A nanobody against an anti-sigma factor antagonist from a Thermoleophilaceae bacterium

The starting design is a 112-residue nanobody that rests on helices and neighbouring loops of its target, an anti-sigma factor antagonist from a Thermoleophilaceae bacterium, mainly through CDR2, CDR3 and aromatic framework residues. All structures and outcomes here are computed, and none has been measured in an experiment.

Target sequence: MKLFSVEIAQRDGGIDVALSGEIDLSTIEELQERLKTPLEDDPGLIVLDLREVSFLDSSGLRLILRLNKRQEEGGGRLVLVRGGRRVARVLEVTGTDRQLEQVDDPAEIAAP

Starting nanobody sequence: EVQLVESGGGLVQAGGSLRLSCVASGITVGDNSLAWYRQPPGNERDWVATIEGDKITYADSVKGRFTVSRDNAKNTLYLQMNSLEPEDTATYYCWDEQNLIWGQGTLVTVSS

Predicted starting complex, target first:
């Protein structure tokens, strides 16, 4: 089976979401379901860690952009921890890297 | 080498229909994750739909009006667009999720 996983941890004023494996049509529904309850709490900061993501398709990218829009509209933040070269290339060639706040190391992210 | 060639764009009246084609070479349409994007004049590219295997997902703005299908014998991906609105005016692109390749695009203009 694919090694897709989602780990969600609380942080002051937000959540950390660590993703692993392939984020695509075969996994997107599980990811959305895992995020449902944490998002109902309206976290001010969402840290989305892409370092273990091996593949990201347009369905996963849409989810990230919707999370970003949700956070912007609610006065919060979405910050991505940069994934590997392939994931970074996906963001670059689709033009979405300009819309998203990204860091190399989650320690760079100040508490809200 | 991977190539995607879109066709079928043109001028159509609001409420009308149009079918776009994306002929692929260097990949097999049925084995790859593919997407349709569109770029309205003066705007960023927007995701329209993604197909992987038997799974298809659509942007909310086109759901119920647009249908993705493919013909494996012709190695071609289709986008059937019904109930077209002026807001659907854009250059439509075929996208290969695995190889990160765009087609050249085909222009759709919807007049009021």
């Amino acid at each position: 089976m694919k090694l897709f996983s989602v780990e969600i941890a609380q942080r002051d004023g937000g959540i950390d979401v660590a993703l692993s494996g392939e984020i695509d049509l075969s996994t997107i529904e599980e990811l959305q379901e895992r995020l449902k309850t944490p998002l109902e709490d309206d976290p001010g900061l969402i840290v989305l860690d892409l370092r273990e993501v091996s593949f990201l398709d347009s369905s996963g990218l849409r989810l990230i952009l919707r999370l970003n829009k949700r956070q912007e509209e609610g006065g919060g933040r979405l910050v991505l921890v940069r994934g590997g070269r392939r994931v970074a290339r996906v963001l670059e060639v689709t033009g979405t890297d300009r819309q998203l706040e990204q860091v190399d190391d989650p320690a760079e992210i100040a508490a809200p | 080498e991977v190539q995607l060639v879109e066709s079928g764009g043109g001028l159509v009246q609001a409420g009308g229909s149009l079918r776009l084609s994306c002929v692929a070479s260097g990949i097999t349409v049925g084995d790859n994750s593919l997407a349709w994007y569109r770029q309205p004049p003066g705007n960023e590219r927007d995701w329209v739909a993604t197909i992987e295997g038997d799974k298809i997902t659509y942007a909310d703005s086109v759901k119920g009006r647009f249908t993705v299908s493919r013909d494996n014998a012709k190695n071609t991906l289709y986008l059937q667009m019904n109930s077209l609105e002026p807001e659907d005016t854009a250059t439509y692109y075929c996208w290969d999720e695995q190889n990160l390749i765009w087609g050249q695009g085909t222009l759709v203009t919807v007049s009021s």

Numbering runs sequentially along each chain rather than by an antibody scheme, and every edit is in the nanobody. At the centre of the interface, nanobody Glu97 lies against target Asp57 and Ser58, hydrogen bonding to the side chain and backbone of that serine, while its own backbone bonds to target Arg86. Framework Tyr37 also bonds to target Ser58, and framework Trp47 covers target Ser58 and Arg62.

On one side, CDR2 residues Thr50, Glu52, Lys55 and Thr57 gather around target Leu25, with Glu52 close to the like charges of target Asp24 and Asp57. On the other, nanobody Trp95, Leu100 and Trp102 meet a helical patch formed by target Arg89, Val90, Val93 and Thr94. Nanobody Gln98 rests on target Phe55 and bonds through its backbone to target Arg86.

The first mutant, p.Ile56Lys + p.Glu97Ile, is a far poorer predicted binder than the starting design and has no reliable pose. Nanobody Ile56 only grazes target Leu25, whereas Glu97 supplies the central bonds to target Ser58. An isoleucine side chain cannot make them, which is a likely cause, although the new lysine may contribute.

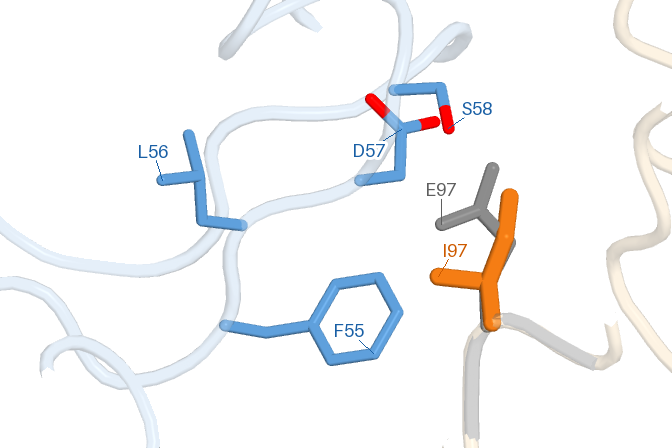
The p.Glu97Ile edit, overlaid on the earlier pose near target Phe55, Asp57 and Ser58, with the old side chain gray, the new one orange and target residues blue. The close-ups each come from a single predicted structure, whose polar contacts are dashed; the discussion ignores those that don't recur across predictions.

With p.Ile51Val + p.Lys55Thr, predicted binding is much weaker, and the model cannot place the nanobody with confidence. Nanobody Ile51 has little contact with target Leu25, but Lys55 lies across both target Leu25 and Ser26. Threonine may be too short to cover that loop, or valine may support CDR2 less well.

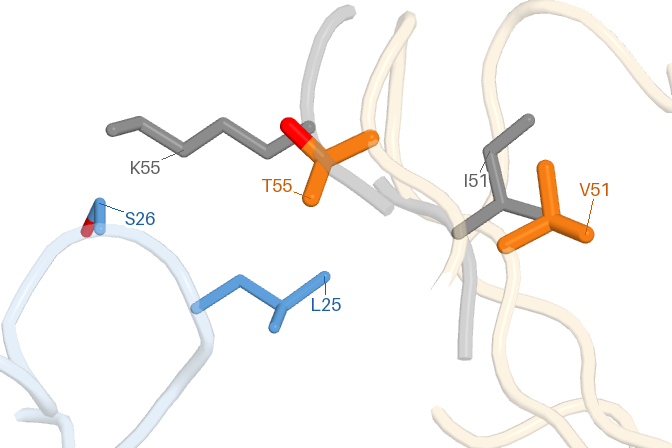
The p.Lys55Thr and p.Ile51Val edits beside target Leu25 and Ser26.

The mutant p.Ala35Ser + p.Ile56Thr + p.Glu97Ser is predicted to destabilize the complex greatly, again leaving the pose uncertain. Nanobody Ala35 and Ile56 are marginal contacts, at target Ser58 and Leu25 respectively, so suspicion falls on position 97. Serine can hydrogen bond, but probably lacks the reach and charge that suit glutamate to target Ser58.

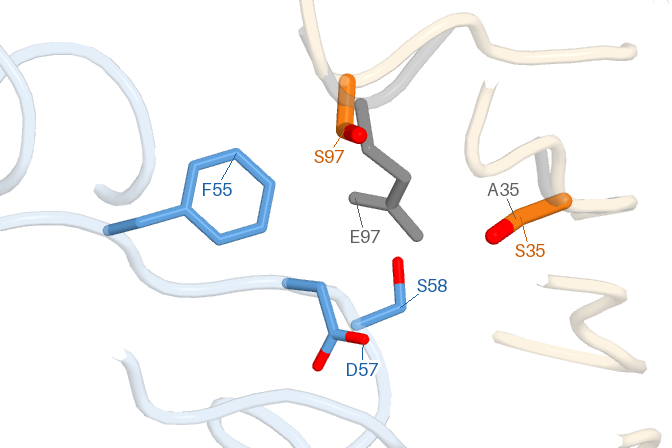
The p.Glu97Ser and p.Ala35Ser edits, overlaid on the earlier pose near target Phe55, Asp57 and Ser58.

On its own, p.Glu97Asp is expected to hurt. The shorter acid keeps the bonds to target Ser58 and Arg86, but its charge sits close to target Asp57. Around target Ser58, nanobody Thr50 gains a hydrogen bond while Tyr37 loses one and Trp47 loses its packing. That trade appears unfavourable here, and the starting design remains the best design so far.

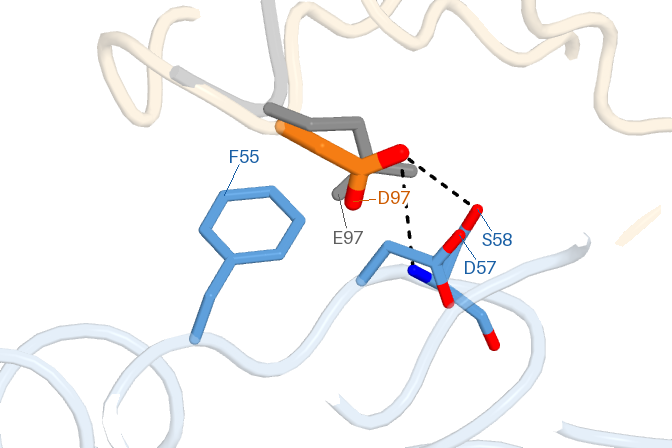
The p.Glu97Asp edit with target Phe55, Asp57 and Ser58.

The pair p.Thr57Ser + p.Tyr58Gly gives a better predicted binder. Both edits reduce contact: nanobody Ser57 only brushes target Leu25, where threonine sat against it, and Gly58 gives up the tyrosine's faint touch on target Arg62. The contacts do not explain the gain, though smaller side chains might let CDR2 settle more easily. Both edits are carried forward into the best design so far.

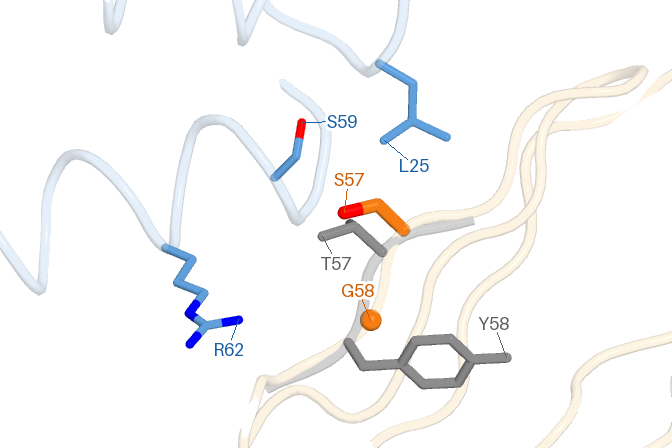
The p.Thr57Ser and p.Tyr58Gly edits with target Leu25, Ser59 and Arg62.

Predicted binding is weaker for p.Ala35Ser + p.Thr50Phe + p.Ser57Asp + p.Gly58Met, despite added contacts. Nanobody Phe50 reaches target Asp57 as well as Leu25, and the nanobody's new Asp57 forms a salt bridge with target Arg62. Nanobody Ser35 stays marginal and Met58 finds no lasting partner. Some like-charge contacts ease, but nanobody Lys55 slips off target Ser26. One reading is that the bulky ring shifts CDR2 and sets a nonpolar face against an acid.

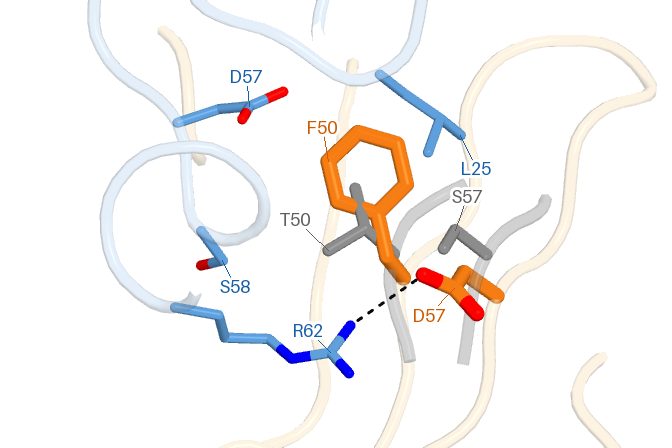
The p.Thr50Phe and p.Ser57Asp edits with target Leu25, Asp57, Ser58 and Arg62.

The mutant p.Glu52Ser + p.Ile56Tyr + p.Ser57Thr + p.Leu100Trp is expected to hurt severely, and no dependable pose emerges. It removes the nanobody acid near target Asp24 and Asp57, enlarges the residues at positions 56 and 57 beside target Leu25, and replaces the leucine resting on target Arg89 and Val90. Tryptophan may be too large for that helical surface, but no edit is tested separately.

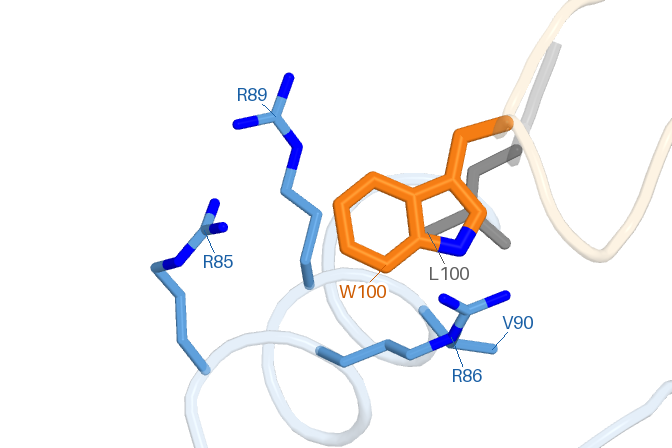
The p.Leu100Trp edit with target Arg85, Arg86, Arg89 and Val90.

Made again, now alongside nanobody Ser57 and Gly58, p.Glu97Asp is predicted to stabilize the complex. As before, aspartate keeps the bonds to target Ser58 and Arg86, and nanobody Thr50 takes over from Tyr37 in bonding to that serine. This time nanobody Trp47 loses no packing, and the glutamate being replaced is already close to target Asp57. These differences may explain the reversal, which shows that even a conservative edit depends on its surroundings. Asp97 joins the best design so far.

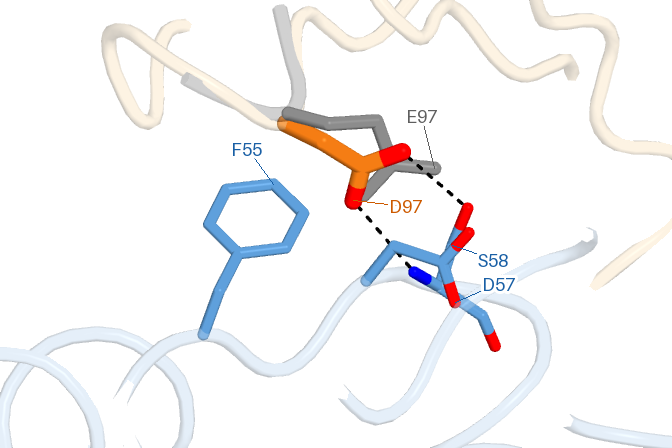
The p.Glu97Asp edit in this background, with target Phe55, Asp57 and Ser58.

The CDR1 edit p.Gly30Ala leaves predicted binding essentially unchanged. Neither glycine nor alanine makes sustained contact with the target, so the extra methyl group seems to have nothing to act on. The edit is not kept.

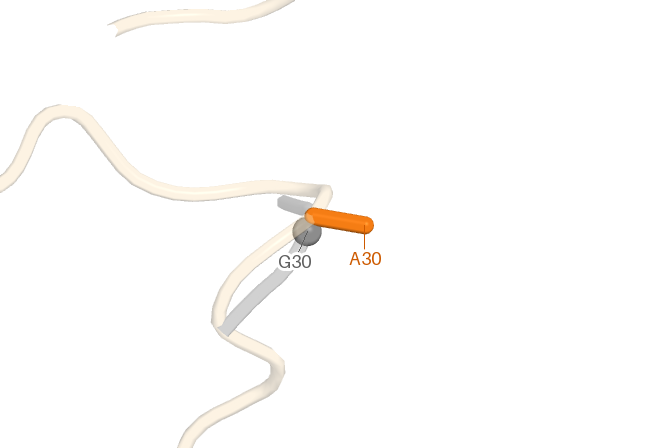
The p.Gly30Ala edit, with no target residue near enough to be drawn.

A much poorer predicted binder, without a trustworthy pose, results from p.Ser33Asp + p.Leu100Ile. Nanobody Ser33 lies just within reach of target Asp57, so aspartate there could bring both crowding and repulsion. Isoleucine preserves the hydrophobic character of the contact with target Arg89 and Val90, making position 33 the likelier cause.

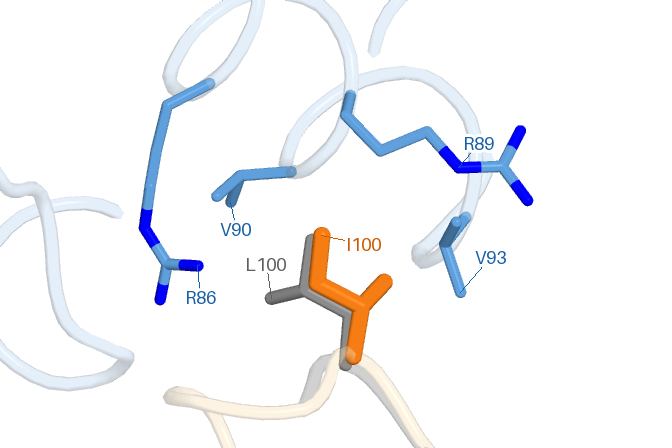
The p.Leu100Ile edit, overlaid on the earlier pose near target Arg86, Arg89, Val90 and Val93.

For p.Asp97Ala + p.Gln98Tyr, predicted binding is far weaker and the pose is unresolved. Alanine lacks the carboxylate with which nanobody Asp97 holds target Ser58, while tyrosine puts a large ring where Gln98 meets target Phe55 and Arg86. The result fits a need for an acid at position 97, though the tyrosine could also be at fault.

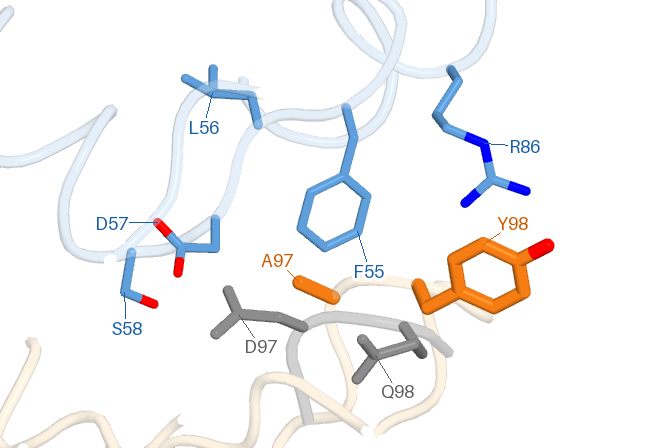
The p.Asp97Ala and p.Gln98Tyr edits with target Phe55, Asp57, Ser58 and Arg86.

The edits p.Glu52Arg + p.Asp97His are predicted to destabilize the complex strongly, and the nanobody adopts a different pose. Both remove acids near target Asp57, but neither new residue stays there. Nanobody Arg52 forms a salt bridge with target Asp42 and contacts Gly74 and Gly75, while His97 bonds to the backbone of target Glu73 and lies against Gly74. These contacts apparently cannot make up for leaving the site around target Ser58.

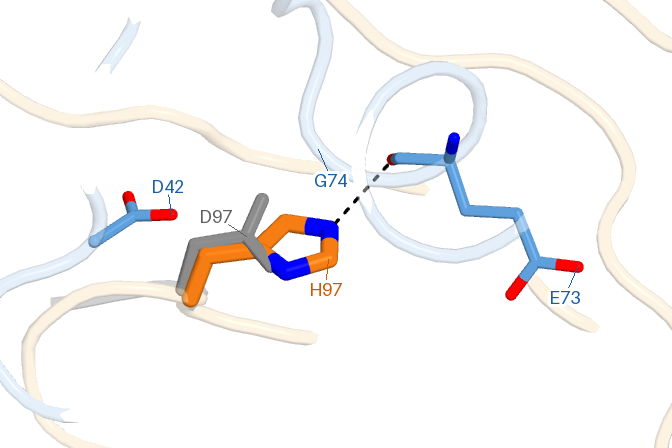
The p.Asp97His edit, with the two designs superimposed near target Asp42, Glu73 and Gly74.

The mutant p.Glu52His + p.Ile56Leu + p.Gly58Arg + p.Gln98Asp is expected to help. Nanobody His52 removes the negative charge near target Asp24 and Asp57 and, like Leu56, only skims target Leu25. Nanobody Arg58 has no steady partner. Asp98 loses the glutamine's packing on target Phe55 but keeps the backbone bond to target Arg86, which nanobody Leu100 now also touches. Reduced repulsion is a plausible contributor, although the credit cannot be divided. All four edits enter the best design so far.

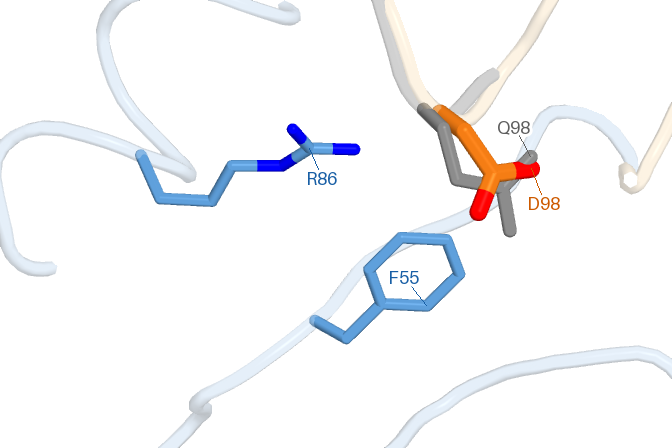
The p.Gln98Asp edit with target Phe55 and Arg86.

With p.Ser33Lys alone, the nanobody is a far poorer predicted binder and has no convincing pose. Lysine might seem a natural partner for target Asp57, which the serine only just reaches. Since aspartate here also accompanies a large loss, limited room is a more consistent inference than charge.

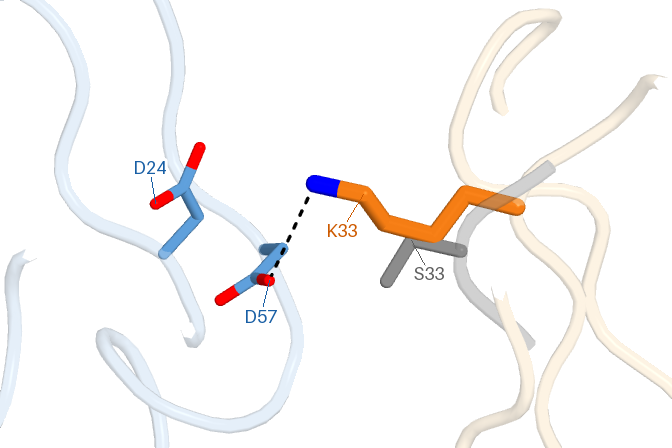
The p.Ser33Lys edit with target Asp24 and Asp57.

Predicted binding is stronger with p.Ser57Arg + p.Asp98Asn + p.Leu100Ile. Where serine hardly reaches target Leu25, nanobody Arg57 lays its long side chain against target Leu25 and Ile28 and hydrogen bonds to Gln32. Nanobody Asn98 restores contact with target Phe55 and keeps the backbone bond to target Arg86. Nanobody Ile100 adds target Val93 to its contacts with Arg86, Arg89 and Val90. Any of these may contribute, and the tolerance of isoleucine here supports suspecting p.Ser33Asp in the earlier pair. This mutant becomes the best design so far.

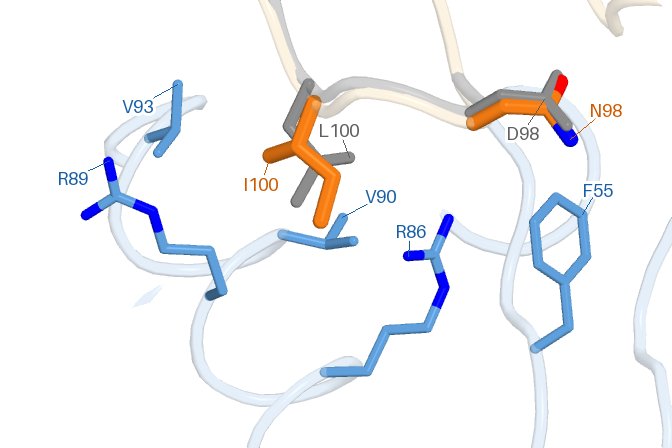
The p.Leu100Ile and p.Asp98Asn edits with target Phe55, Arg86, Arg89, Val90 and Val93.

The pair p.Ser33Pro + p.Thr50Ile is expected to hurt greatly. Nanobody Ile50 touches target Leu25, Asp57 and Ser58, but cannot make the threonine's hydrogen bond to the serine. Nanobody Pro33 grazes target Phe55 instead of Asp57, and Asn98 loses its contact with that phenylalanine. Although nanobody Asp97 is no longer so near target Asp57, the missing hydroxyl or a proline-constrained CDR1 probably costs more.

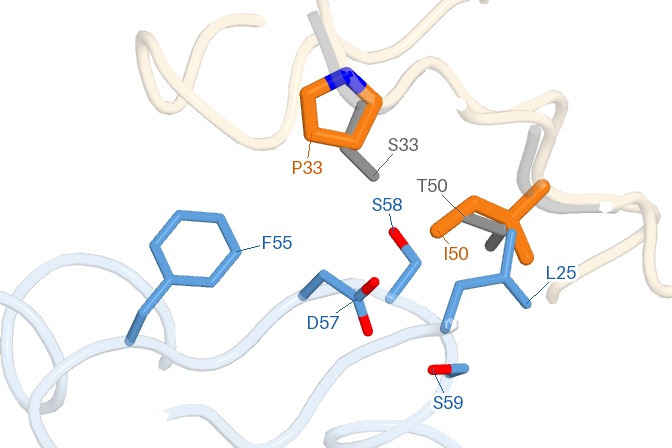
The p.Thr50Ile and p.Ser33Pro edits with target Leu25, Phe55, Asp57 and Ser58.

The mutant p.Ser33Tyr + p.Trp95Ala is predicted to destabilize the complex severely, with no secure placement of the nanobody. Tyrosine adds bulk beside target Asp57, and alanine removes the broad ring that covers target Val93 and Thr94. Either could account for the loss, and neither is kept.

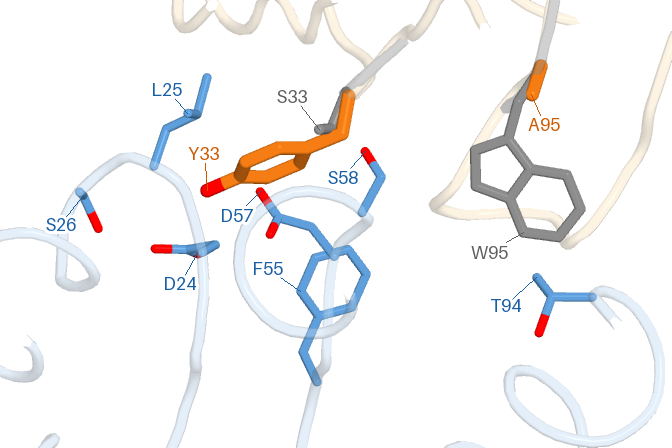
The p.Ser33Tyr and p.Trp95Ala edits, overlaid on the earlier pose near target Asp24, Phe55, Asp57 and Thr94.

The best design overall differs from the start by p.Glu52His + p.Ile56Leu + p.Thr57Arg + p.Tyr58Arg + p.Glu97Asp + p.Gln98Asn + p.Leu100Ile. It is a far better predicted binder than the starting design, and its interface is modelled with confidence.

Final nanobody sequence: EVQLVESGGGLVQAGGSLRLSCVASGITVGDNSLAWYRQPPGNERDWVATIHGDKLRRADSVKGRFTVSRDNAKNTLYLQMNSLEPEDTATYYCWDDNNIIWGQGTLVTVSS

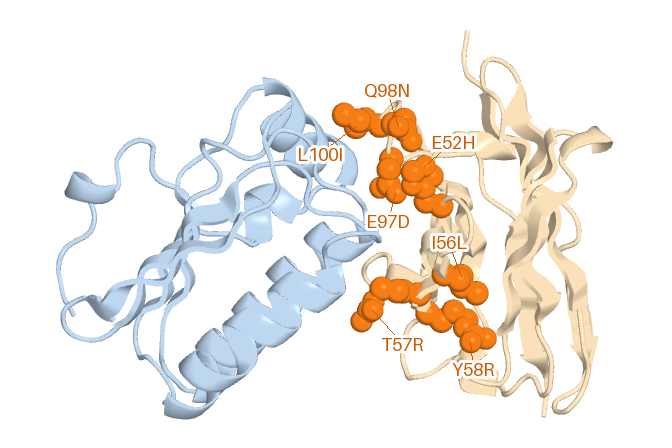
The whole final complex, with the target pale blue, the nanobody pale orange and the side chains that differ from the start as orange spheres.

The predictions favor a polar centre flanked by hydrophobic contacts. Target Ser58 is best met by an acid at nanobody position 97, even with target Asp57 nearby, and the choice between aspartate and glutamate depends on the background. Nanobody Thr50 adds a small hydrogen-bonding side chain there, while framework Tyr37 and Trp47 supply packing.

Around target Leu25, the favored design keeps nanobody Lys55, drops the acid at position 52 and uses Arg57 to reach target Ile28 and Gln32. On the other flank, it places leucine or isoleucine at position 100 against target Arg86, Arg89 and Val90, and keeps Trp95 and Trp102 on target Val93 and Thr94. An amide at position 98 suits target Phe55, with the backbone bonds from positions 97 and 98 to target Arg86 preserved.

The predictions argue against removing the acid at nanobody position 97 or replacing the small Ser33. Large hydrophobic residues at position 50, tryptophan at 100 and short side chains at 55 or 95 also look unfavourable. Apart from p.Ser33Lys, these warnings rest on mutants with several edits, so they mark risks rather than isolated effects.